The target was a cyclic nucleotide-binding protein from Cytophagales.

Target sequence: MFNIFKKTYNHEERTLFDFMRRGILFSKLTDDELSKFTPHLHLRHYTKGEVIFFRDDPSQALYLISRGIVTLNIDIEDKFEDLVHLKATDTFGDNAILEGTNRPYNAVCFSDHADVYVIPQAVIHNIFEENNKIKAKMMTSMAEIYDRFTGHLFRAYKESFGFFDLGRAFMPF

Starting binder sequence: NELLEEFERKFQEFFDLLKSYDVDEEEFKKAFKRHMRHAAQAADNPEFLKRMIDKLEKMIKVLKS

Co-folded model of the target and the binder:
């Protein structure tokens, strides 16, 4: 006897789950595991140049881009340096999963419009408390995200300075 | 390098915790190699390597909570 207690999902739910799994952070989660998050996705709308958060702000929410482009940047030597342009399926603000962190970068709407899902830190922590497998899967994905972000920082510094000085870029990090 | 050895120890602790939750060990071993490469690239910048270690410590805290 298999799947007699398995939940079923409609087309809209399955479409959202498939969308979420295309990004690194949610890529390892099943439909049942993703269903824990989807009731808590709060959609926000941004316009070009609008700041989503500033570097050093308290990290209290995770973001998932539904549409548009968000730029992550940092101040290096009195200039804003672009680290990465993020698009639909990408997450940012992932350090909100960790306790007691501040934003390591600015996040700014680059496209004319962006639609972004917002997931409060408290929601993430409550889900983790009840679901150790979700926690383990997402923390594995977090390790990959941080490795990719580190690669972006190395590239940005090499292009901007020709010297390796990551300490100044990472002071609020 | 003392900080690089500390990073390796913290990543091993993180990995061991993930194994206790029965996650894909083979995929994690690939991630470990990539992380050690980046940590080695940062070996001459102790402040950056300390921040990488701090991030691992916070990730470990999440897994233990």
């Amino acid at each position: 006897m298999f799947n007699i207690f398995k939940k079923t999902y409609n087309h809209e739910e399955r479409t959202l789950f498939d969308f979420m799994r295309r990004g690194i952070l949610f890529s390892k989660l099943t439909d049942d595991e993703l269903s824990k998050f989807t009731p808590h996705l709060h959609l926000r709308h941004y316009t070009k140049g609008e700041v989503i958060f500033f570097r050093d702000d308290p990290s209290q929410a995770l973001y998932l881009i539904s549409r548009g482009i968000v730029t992550l940047n940092i101040d290096i030597e009195d200039k804003f340096e672009d680290l990465v342009h993020l698009k639909a399926t990408d997450t940012f603000g992932d350090n909100a999963i960790l306790e007691g962190t501040n934003r390591p970068y600015n996040a700014v709407c680059f496209s004319d419009h962006a639609d972004v899902y917002v997931i409060p830190q408290a929601v993430i922590h409550n889900i983790f408390e009840e679901n150790n497998k979700i926690k383990a899967k997402m923390m594995t994905s977090m390790a990959e995200i941080y490795d990719r972000f580190t690669g972006h920082l190395f590239r940005a510094y090499k292009e901007s300075f020709g010297f390796f000085d990551l300490g100044r870029a990472f002071m609020p990090f | 390098n003392e900080l690089l050895e500390e990073f390796e120890r913290k990543f091993q602790e993180f990995f061991d915790l993930l194994k206790s939750y029965d996650v894909d060990e083979e995929e994690f071993k690939k991630a470990f190699k990539r992380h050690m490469r980046h940590a080695a690239q940062a070996a001459d910048n102790p402040e950056f390597l300390k921040r990488m270690i701090d991030k691992l410590e916070k990730m470990i805290k999440v897994l233990k909570s």

Nothing was measured by experiment; all structures and binding effects are computational predictions.

The first trial made the edit F48→M in the binder's third helix, where the phenylalanine rested against target T150, F154 and F170. The variant's predicted affinity was lower than that of the starting design, which remained the running best. Methionine still reached target F154 and F170 but left T150. Its flexible chain probably filled this aromatic patch less firmly than the rigid ring.

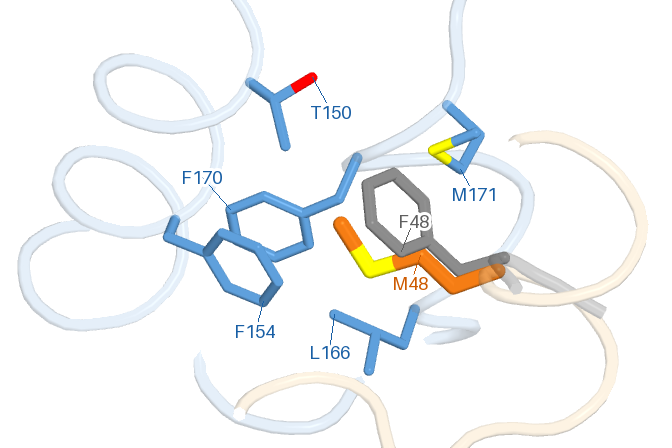
F48→M beside target T150, F154 and F170, with the old side chain gray, the new one orange and target residues blue. Only one of the repeated predictions is pictured each time, with dashes for its possible hydrogen bonds; the discussion ignores those that don't recur across predictions.

The second trial combined H35→W, K55→L and M59→V. Binder H35 hydrogen-bonded to the backbone of target A143, K55 lay along target Y146 and F173, and M59 sat among target L98, M139, M142, A143 and Y146. After these edits, the binder was expected to bind far more loosely, and they were dropped. No reliable complex emerged. Valine may have been too short for methionine's hydrophobic site, but no edit was tested separately.

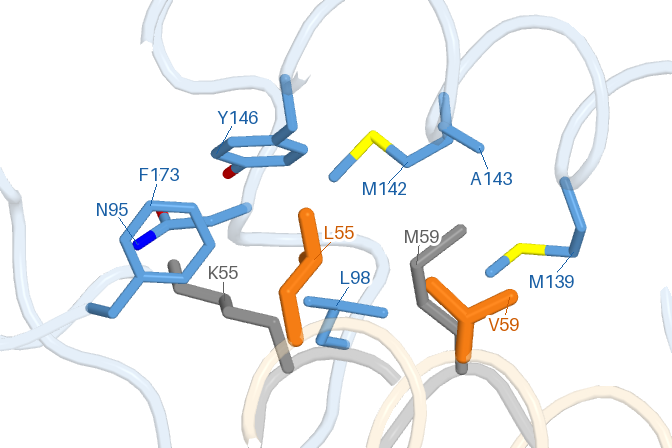
M59→V and K55→L with target L98, M139, M142 and Y146.

The third trial made L18→I, H38→S and N45→E. Binder L18 touched target A136 and T140, H38 hydrogen-bonded to target D147 and met T150 and F154, and N45 grazed target L166 and G167. In silico, affinity declined sharply relative to the running best, and the edits were discarded. Isoleucine lost target T140, serine kept only the hydrogen bond, and glutamate reached target F154. Thinner packing on the first two helices may have contributed.

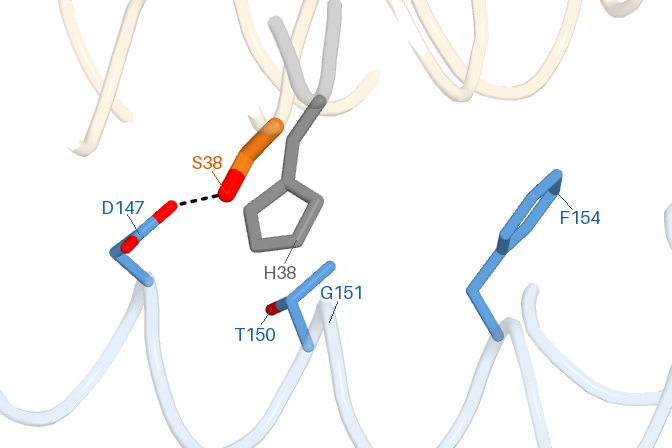
H38→S with target D147, T150 and F154.

The fourth trial made R51→W in the third helix. The arginine hydrogen-bonded to the backbone of target M171 and leaned on M171 and F173. Modeling suggested that the binder gained affinity, and this variant became the running best. Tryptophan settled against target Y146, F149 and F170, while binder F48 gained target L153. Burying a broad ring among aromatic side chains was probably worth more than the arginine's hydrogen bond.

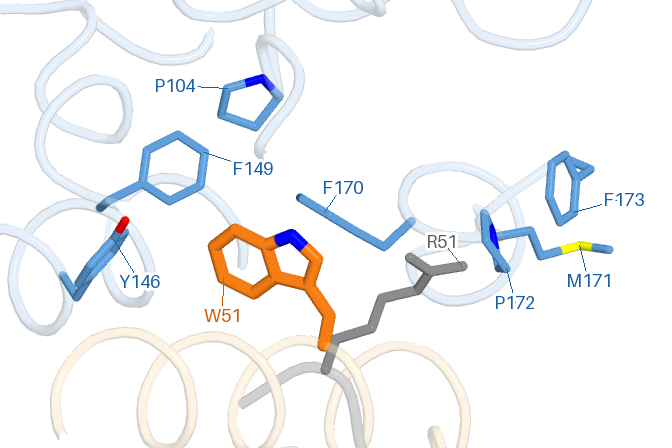
R51→W with target Y146, F149, F170 and M171.

The fifth trial made K58→F, replacing a lysine that lay against target L98 and T101. As modeled, the edit appeared to impair binding severely, and it was not kept. The ring met target N95, L98 and Y146, while binder M59 lost target L98 and binder Q41 lost target F154. Other contacts were gained nearby, so the contacts alone did not explain the decline.

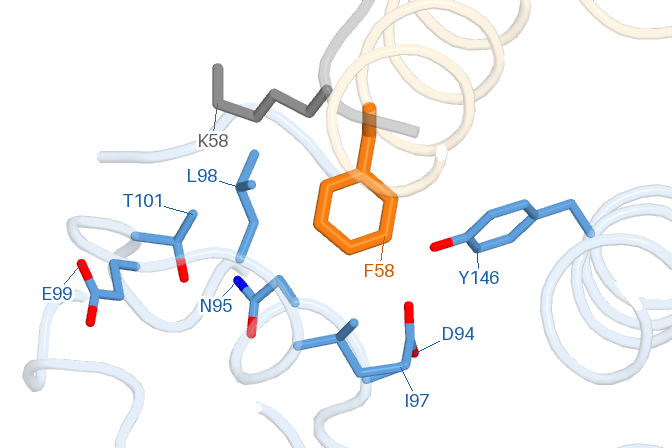
K58→F with target N95, L98, T101 and Y146.

The sixth trial combined F48→T, W51→V and M59→V. Binder F48 and W51 covered the aromatic patch around target F149, F154 and F170, and M59 occupied the site beside target M139 and M142. Predicted binding worsened greatly, leaving the running best unchanged. The binder had no dependable placement on the target. Shortening these large side chains together probably removed too much buried hydrophobic surface.

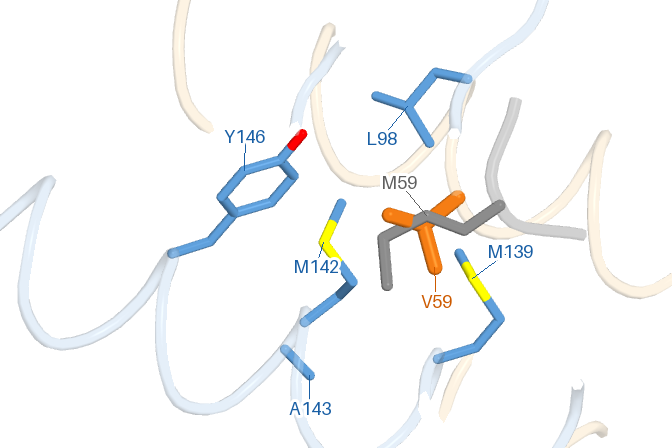
M59→V with target L98, M139, M142 and Y146.

The seventh trial made L18→M, K55→T and K58→R. Binder L18 touched target A136 and T140, K55 touched target Y146, and K58 touched target L98 and T101. Computed affinity was much lower than that of the running best, and the edits were dropped. Methionine traded target T140 for M139, which binder F14 lost. Threonine retained target Y146, and arginine added hydrogen bonds to the backbone of target E99 and G100. These exchanges offered no clear cause for the loss.

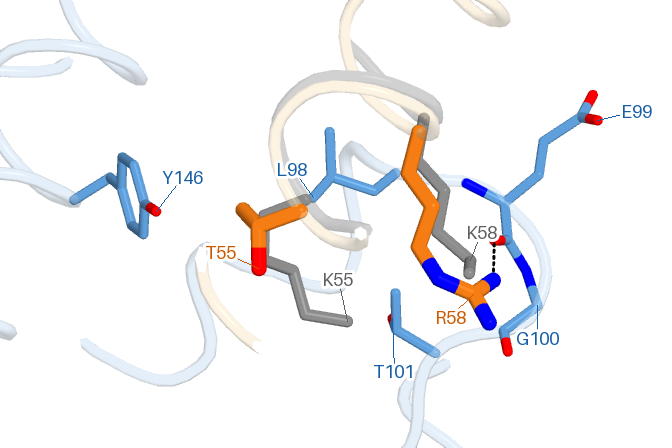
K58→R and K55→T with target L98, E99, G100 and Y146.

The eighth trial made W51→L, removing the ring that contacted target Y146, F149 and F170. After this edit, the binder was predicted to bind far more loosely, so tryptophan stayed. Leucine touched target F170 and M171 but reached neither Y146 nor F149. Hydrophobicity alone seemed insufficient here, and the site probably rewarded the indole's breadth.

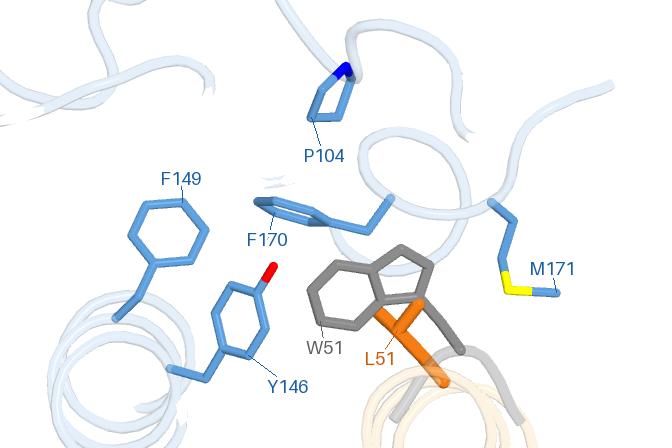
W51→L with target Y146, F149, F170 and M171.

The ninth trial made M52→Y in the third helix, where methionine only brushed target T150. In silico, affinity declined relative to the running best, and the edit was discarded. Tyrosine reached target Y146, but binder R34 lost its salt bridge to target D147 and binder Q41 left target F154. The bulkier ring may have nudged the neighboring second helix.

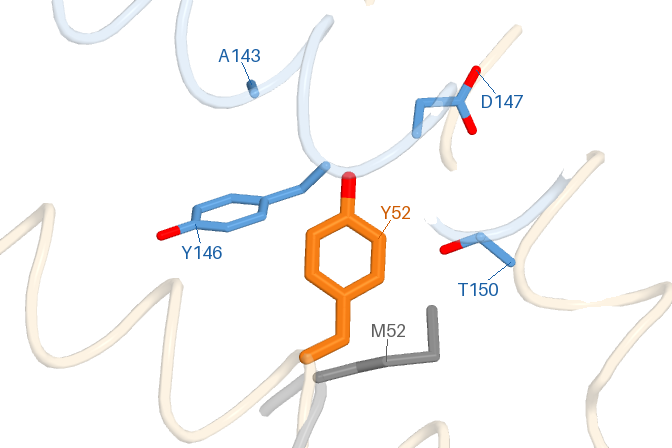
M52→Y with target Y146, D147 and T150.

The tenth trial combined F14→D, F28→W and S65→V. Binder F14 rested on target M139 and A143, F28 grazed target T140, and the terminal S65 made a backbone hydrogen bond with target K135. Modeling suggested a large loss of affinity, and nothing was carried forward. No trustworthy binding arrangement was found. A charged aspartate facing a nonpolar surface was a plausible cause, though it was not isolated.

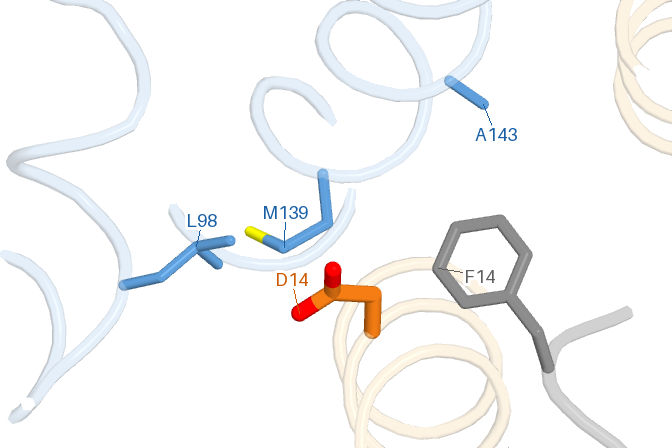
F14→D near target L98, M139 and A143, with the two designs superimposed.

The eleventh trial made F14→M, E27→P, E47→F and L63→Y. Binder F14 and L63 both touched target M139, E27 formed a salt bridge with target K28, and E47 lay against target G167. The modeled edits appeared to impair binding heavily and were dropped. The complex was too uncertain to assign contacts. Proline could not keep the salt bridge and may have strained the second helix, while the other edits may have disturbed packing.

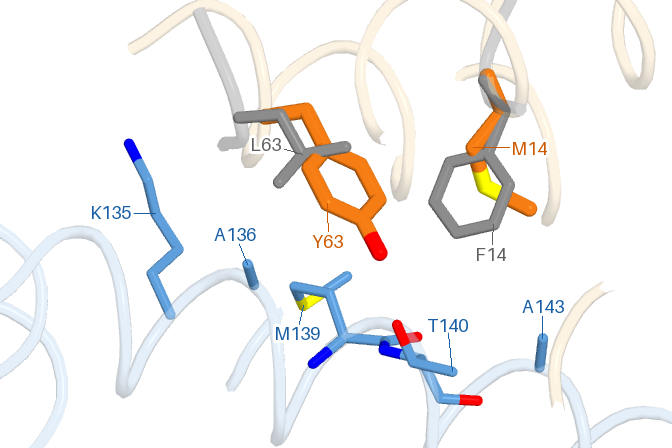
L63→Y and F14→M with target K135, A136, M139 and A143.

The twelfth trial combined F28→K, A42→L, K55→F and K58→R. Binder F28 skimmed target T140, A42 touched target F154, K55 touched target Y146, and K58 touched target L98 and T101. Predicted binding worsened markedly, and the running best stood. The binder moved on the target, with its new K28 meeting target F163 and the other edited residues making no lasting contact. Placing a charge at the barely contacting F28 position might have unsettled the binder's own fold.

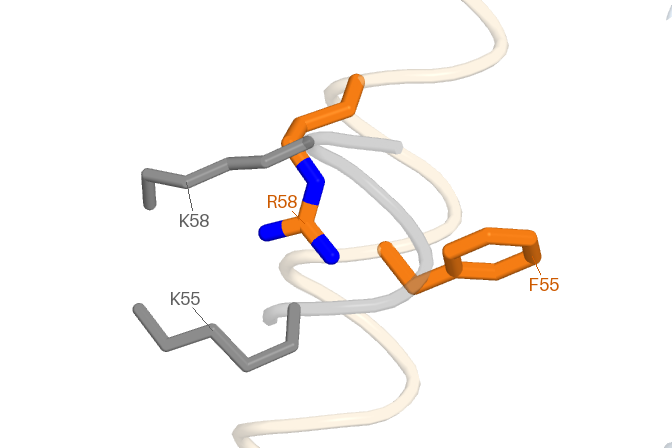
K58→R and K55→F with the two designs superimposed and no target residue near enough to draw.

The thirteenth trial made L18→F, R34→Y and S65→E. Binder L18 lay on target A136 and T140, R34 paired with target D147, and S65 made its backbone bond with target K135. Predicted affinity was far lower than that of the running best, so the edits were discarded. The model gave no credible complex. Phenylalanine may have crowded the target helix, and tyrosine could not supply arginine's charge.

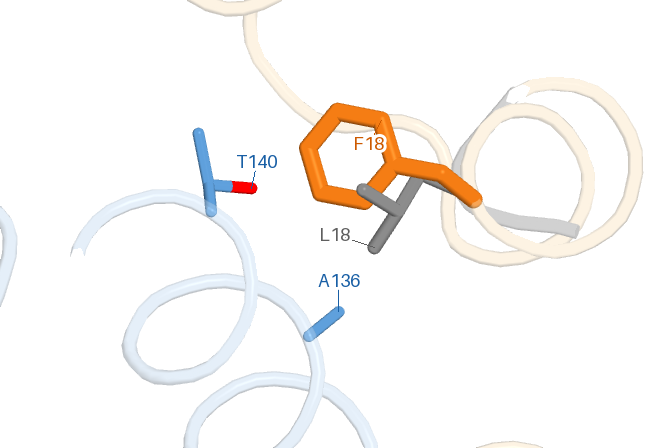
L18→F with target A136 and T140.

The fourteenth trial combined H38→S, A42→Y, N45→H and K58→F. Binder H38 bonded to target D147 and touched T150, A42 touched target F154, N45 grazed target L166 and G167, and K58 lay against target L98 and T101. After these edits, the binder was expected to bind more tightly, and all four entered the running best. Serine kept the hydrogen bond. Tyrosine covered target T150 and F154 and bonded to the backbone of G151, histidine met target F154, and phenylalanine contacted target N95, L98 and Y146. Both H38→S and K58→F had appeared in weaker designs, so context apparently mattered. The small serine may have made room for tyrosine one helical turn away, but no edit could be credited alone.

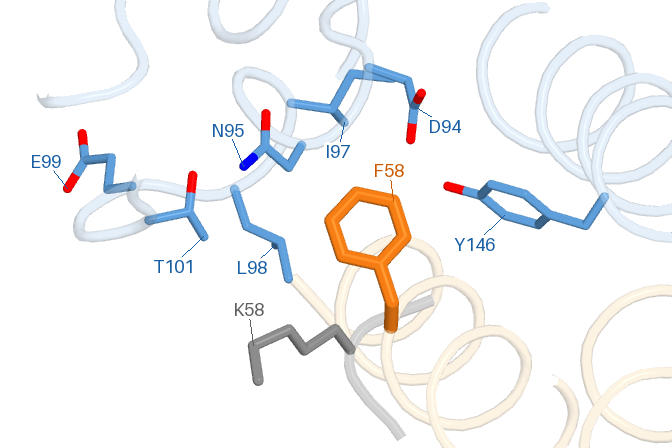
K58→F with target N95, L98, T101 and Y146.

The fifteenth trial made F58→L, replacing the ring beside target N95, L98 and Y146. In silico, affinity was on par with the running best, which kept its phenylalanine. Leucine touched only target L98, while binder W51 gained a hydrogen bond to target T150. The ring's additional contacts therefore seemed to contribute little.

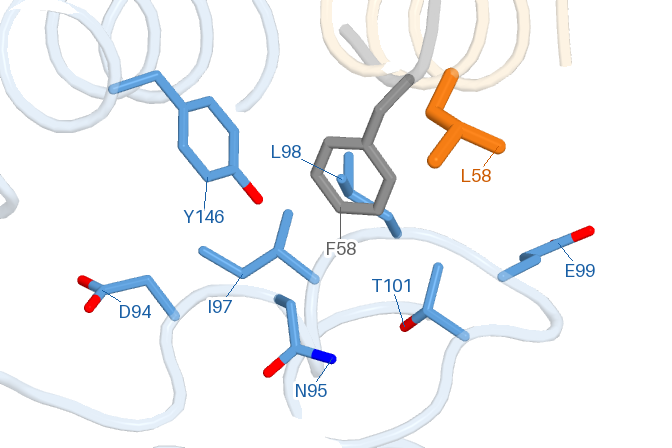
F58→L with target N95, L98 and Y146.

The sixteenth trial made Y21→L, R34→E, M52→L and L63→Y. Binder Y21 rested on target N132 and A136, R34 no longer had a stable partner, M52 touched target T150, and L63 touched target M139 and made a backbone bond with K135. Modeling suggested that the binder lost much of its affinity, and the edits were dropped. Its position could not be resolved reliably. Glutamate may have been repelled by target D147, or tyrosine may have been too bulky beside target M139.

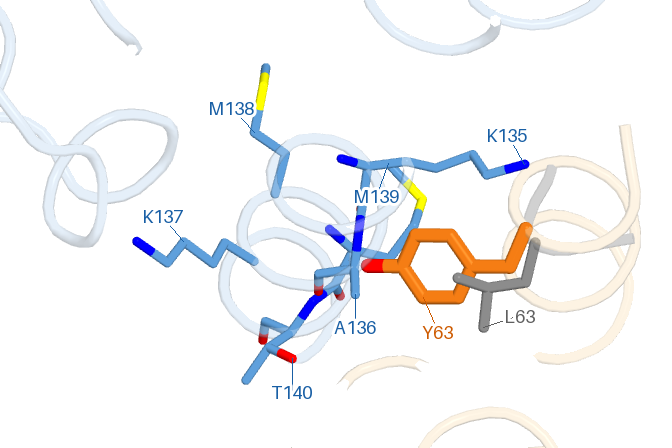
L63→Y near target K135, A136 and M139, with the two designs superimposed.

The seventeenth trial combined W51→F, F58→L and M59→Y. Binder W51 contacted target Y146, F149, T150 and F170, F58 contacted target N95, L98 and Y146, and M59 sat among target M139, M142, A143 and Y146. As modeled, the edits appeared to impair binding greatly, and none was kept. The binder shifted, bringing F51 to target I74 and L83 and L58 to target N95, T101 and P104, while Y59 retained only target Y146. Since F58→L alone had been tolerated, the other edits were the likelier causes.

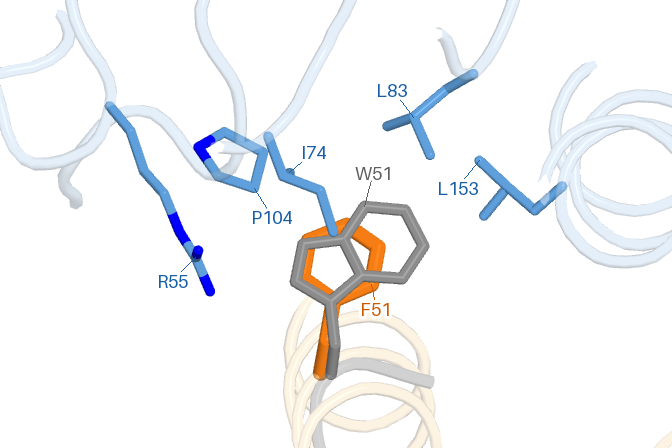
W51→F with target I74, L83 and L153, with the two designs superimposed.

The eighteenth trial made E27→W, F48→M and W51→K. Binder E27 paired with target K28, while F48 and W51 together covered the patch running from target Y146 through F154 to F170. Predicted binding worsened drastically, and the running best was retained. No convincing complex formed. Losing the salt bridge and putting a charged lysine among aromatic residues probably both hurt.

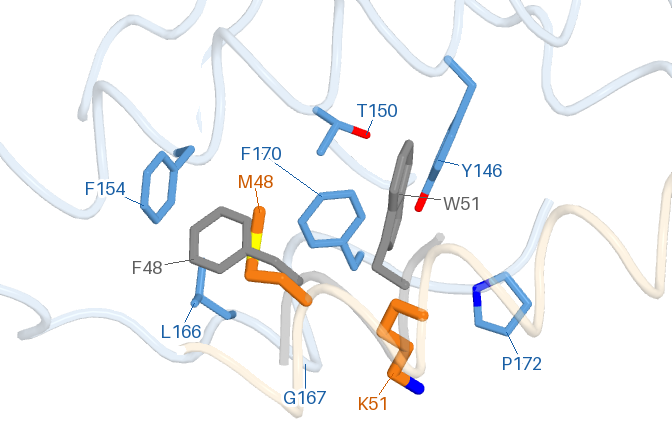
F48→M and W51→K with target Y146, T150, F154 and F170.

The nineteenth trial combined D22→G, F48→I and D54→S. Neither binder aspartate had a persistent target contact, whereas F48 touched target T150, L153, F154, Y157 and L166. Computed affinity was higher, and this variant became the running best. Glycine and serine also stayed clear of the target. Isoleucine kept target F154 and L166, and binder W51 took over target L153. A compact, branched side chain may have let tryptophan settle more fully, though an easier loop turn with glycine or the removal of negative charge could also have helped.

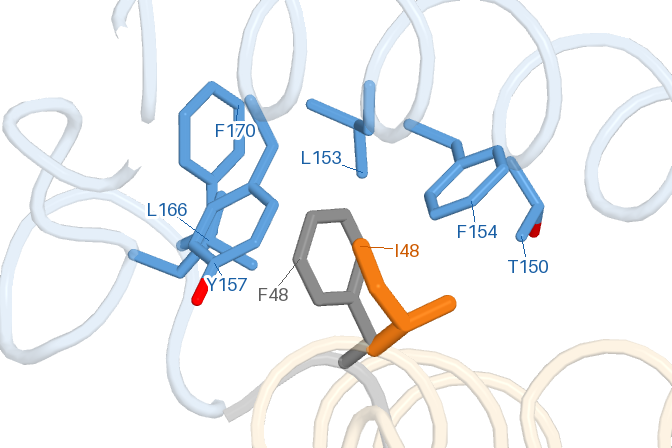
F48→I with target L153, F154, Y157 and L166.

That design was the overall best, with predicted binding far better than the start and a confidently modeled interface. It carried D22→G, H38→S, A42→Y, N45→H, F48→I, R51→W, D54→S and K58→F.

Final binder sequence: NELLEEFERKFQEFFDLLKSYGVDEEEFKKAFKRHMRSAAQYADHPEILKWMISKLEFMIKVLKS

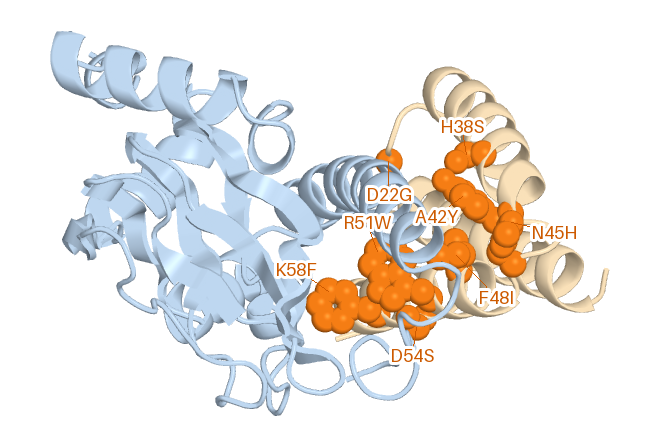
The final complex, with the target pale blue, the binder pale orange and side chains that differ from the start as orange spheres.

The predictions favored a binder that covered the hydrophobic face of the target helix from K135 to F154, along with the adjoining loops. The clearest preference was for tryptophan at binder position 51, against target Y146, F149 and F170. Target F154 was best served by binder Y42, H45 and a firm hydrophobic residue at 48, with a small hydrogen-bonding S38 facing target D147, although these changes were favored only in combinations. Binder position 58 accepted phenylalanine or leucine beside target L98 once the second helix had been remodeled.

The favored designs also kept nonpolar side chains at binder F14, L18, M59, V62 and L63 around target A136, M139 and A143, along with binder Y21 and the salt bridge from binder E27 to target K28. These positions were never edited alone, so their individual importance remained uncertain. The predictions argued against shrinking W51, putting methionine at 48 or tyrosine at 52 and, more tentatively, replacing M59 or placing charges against the nonpolar patches.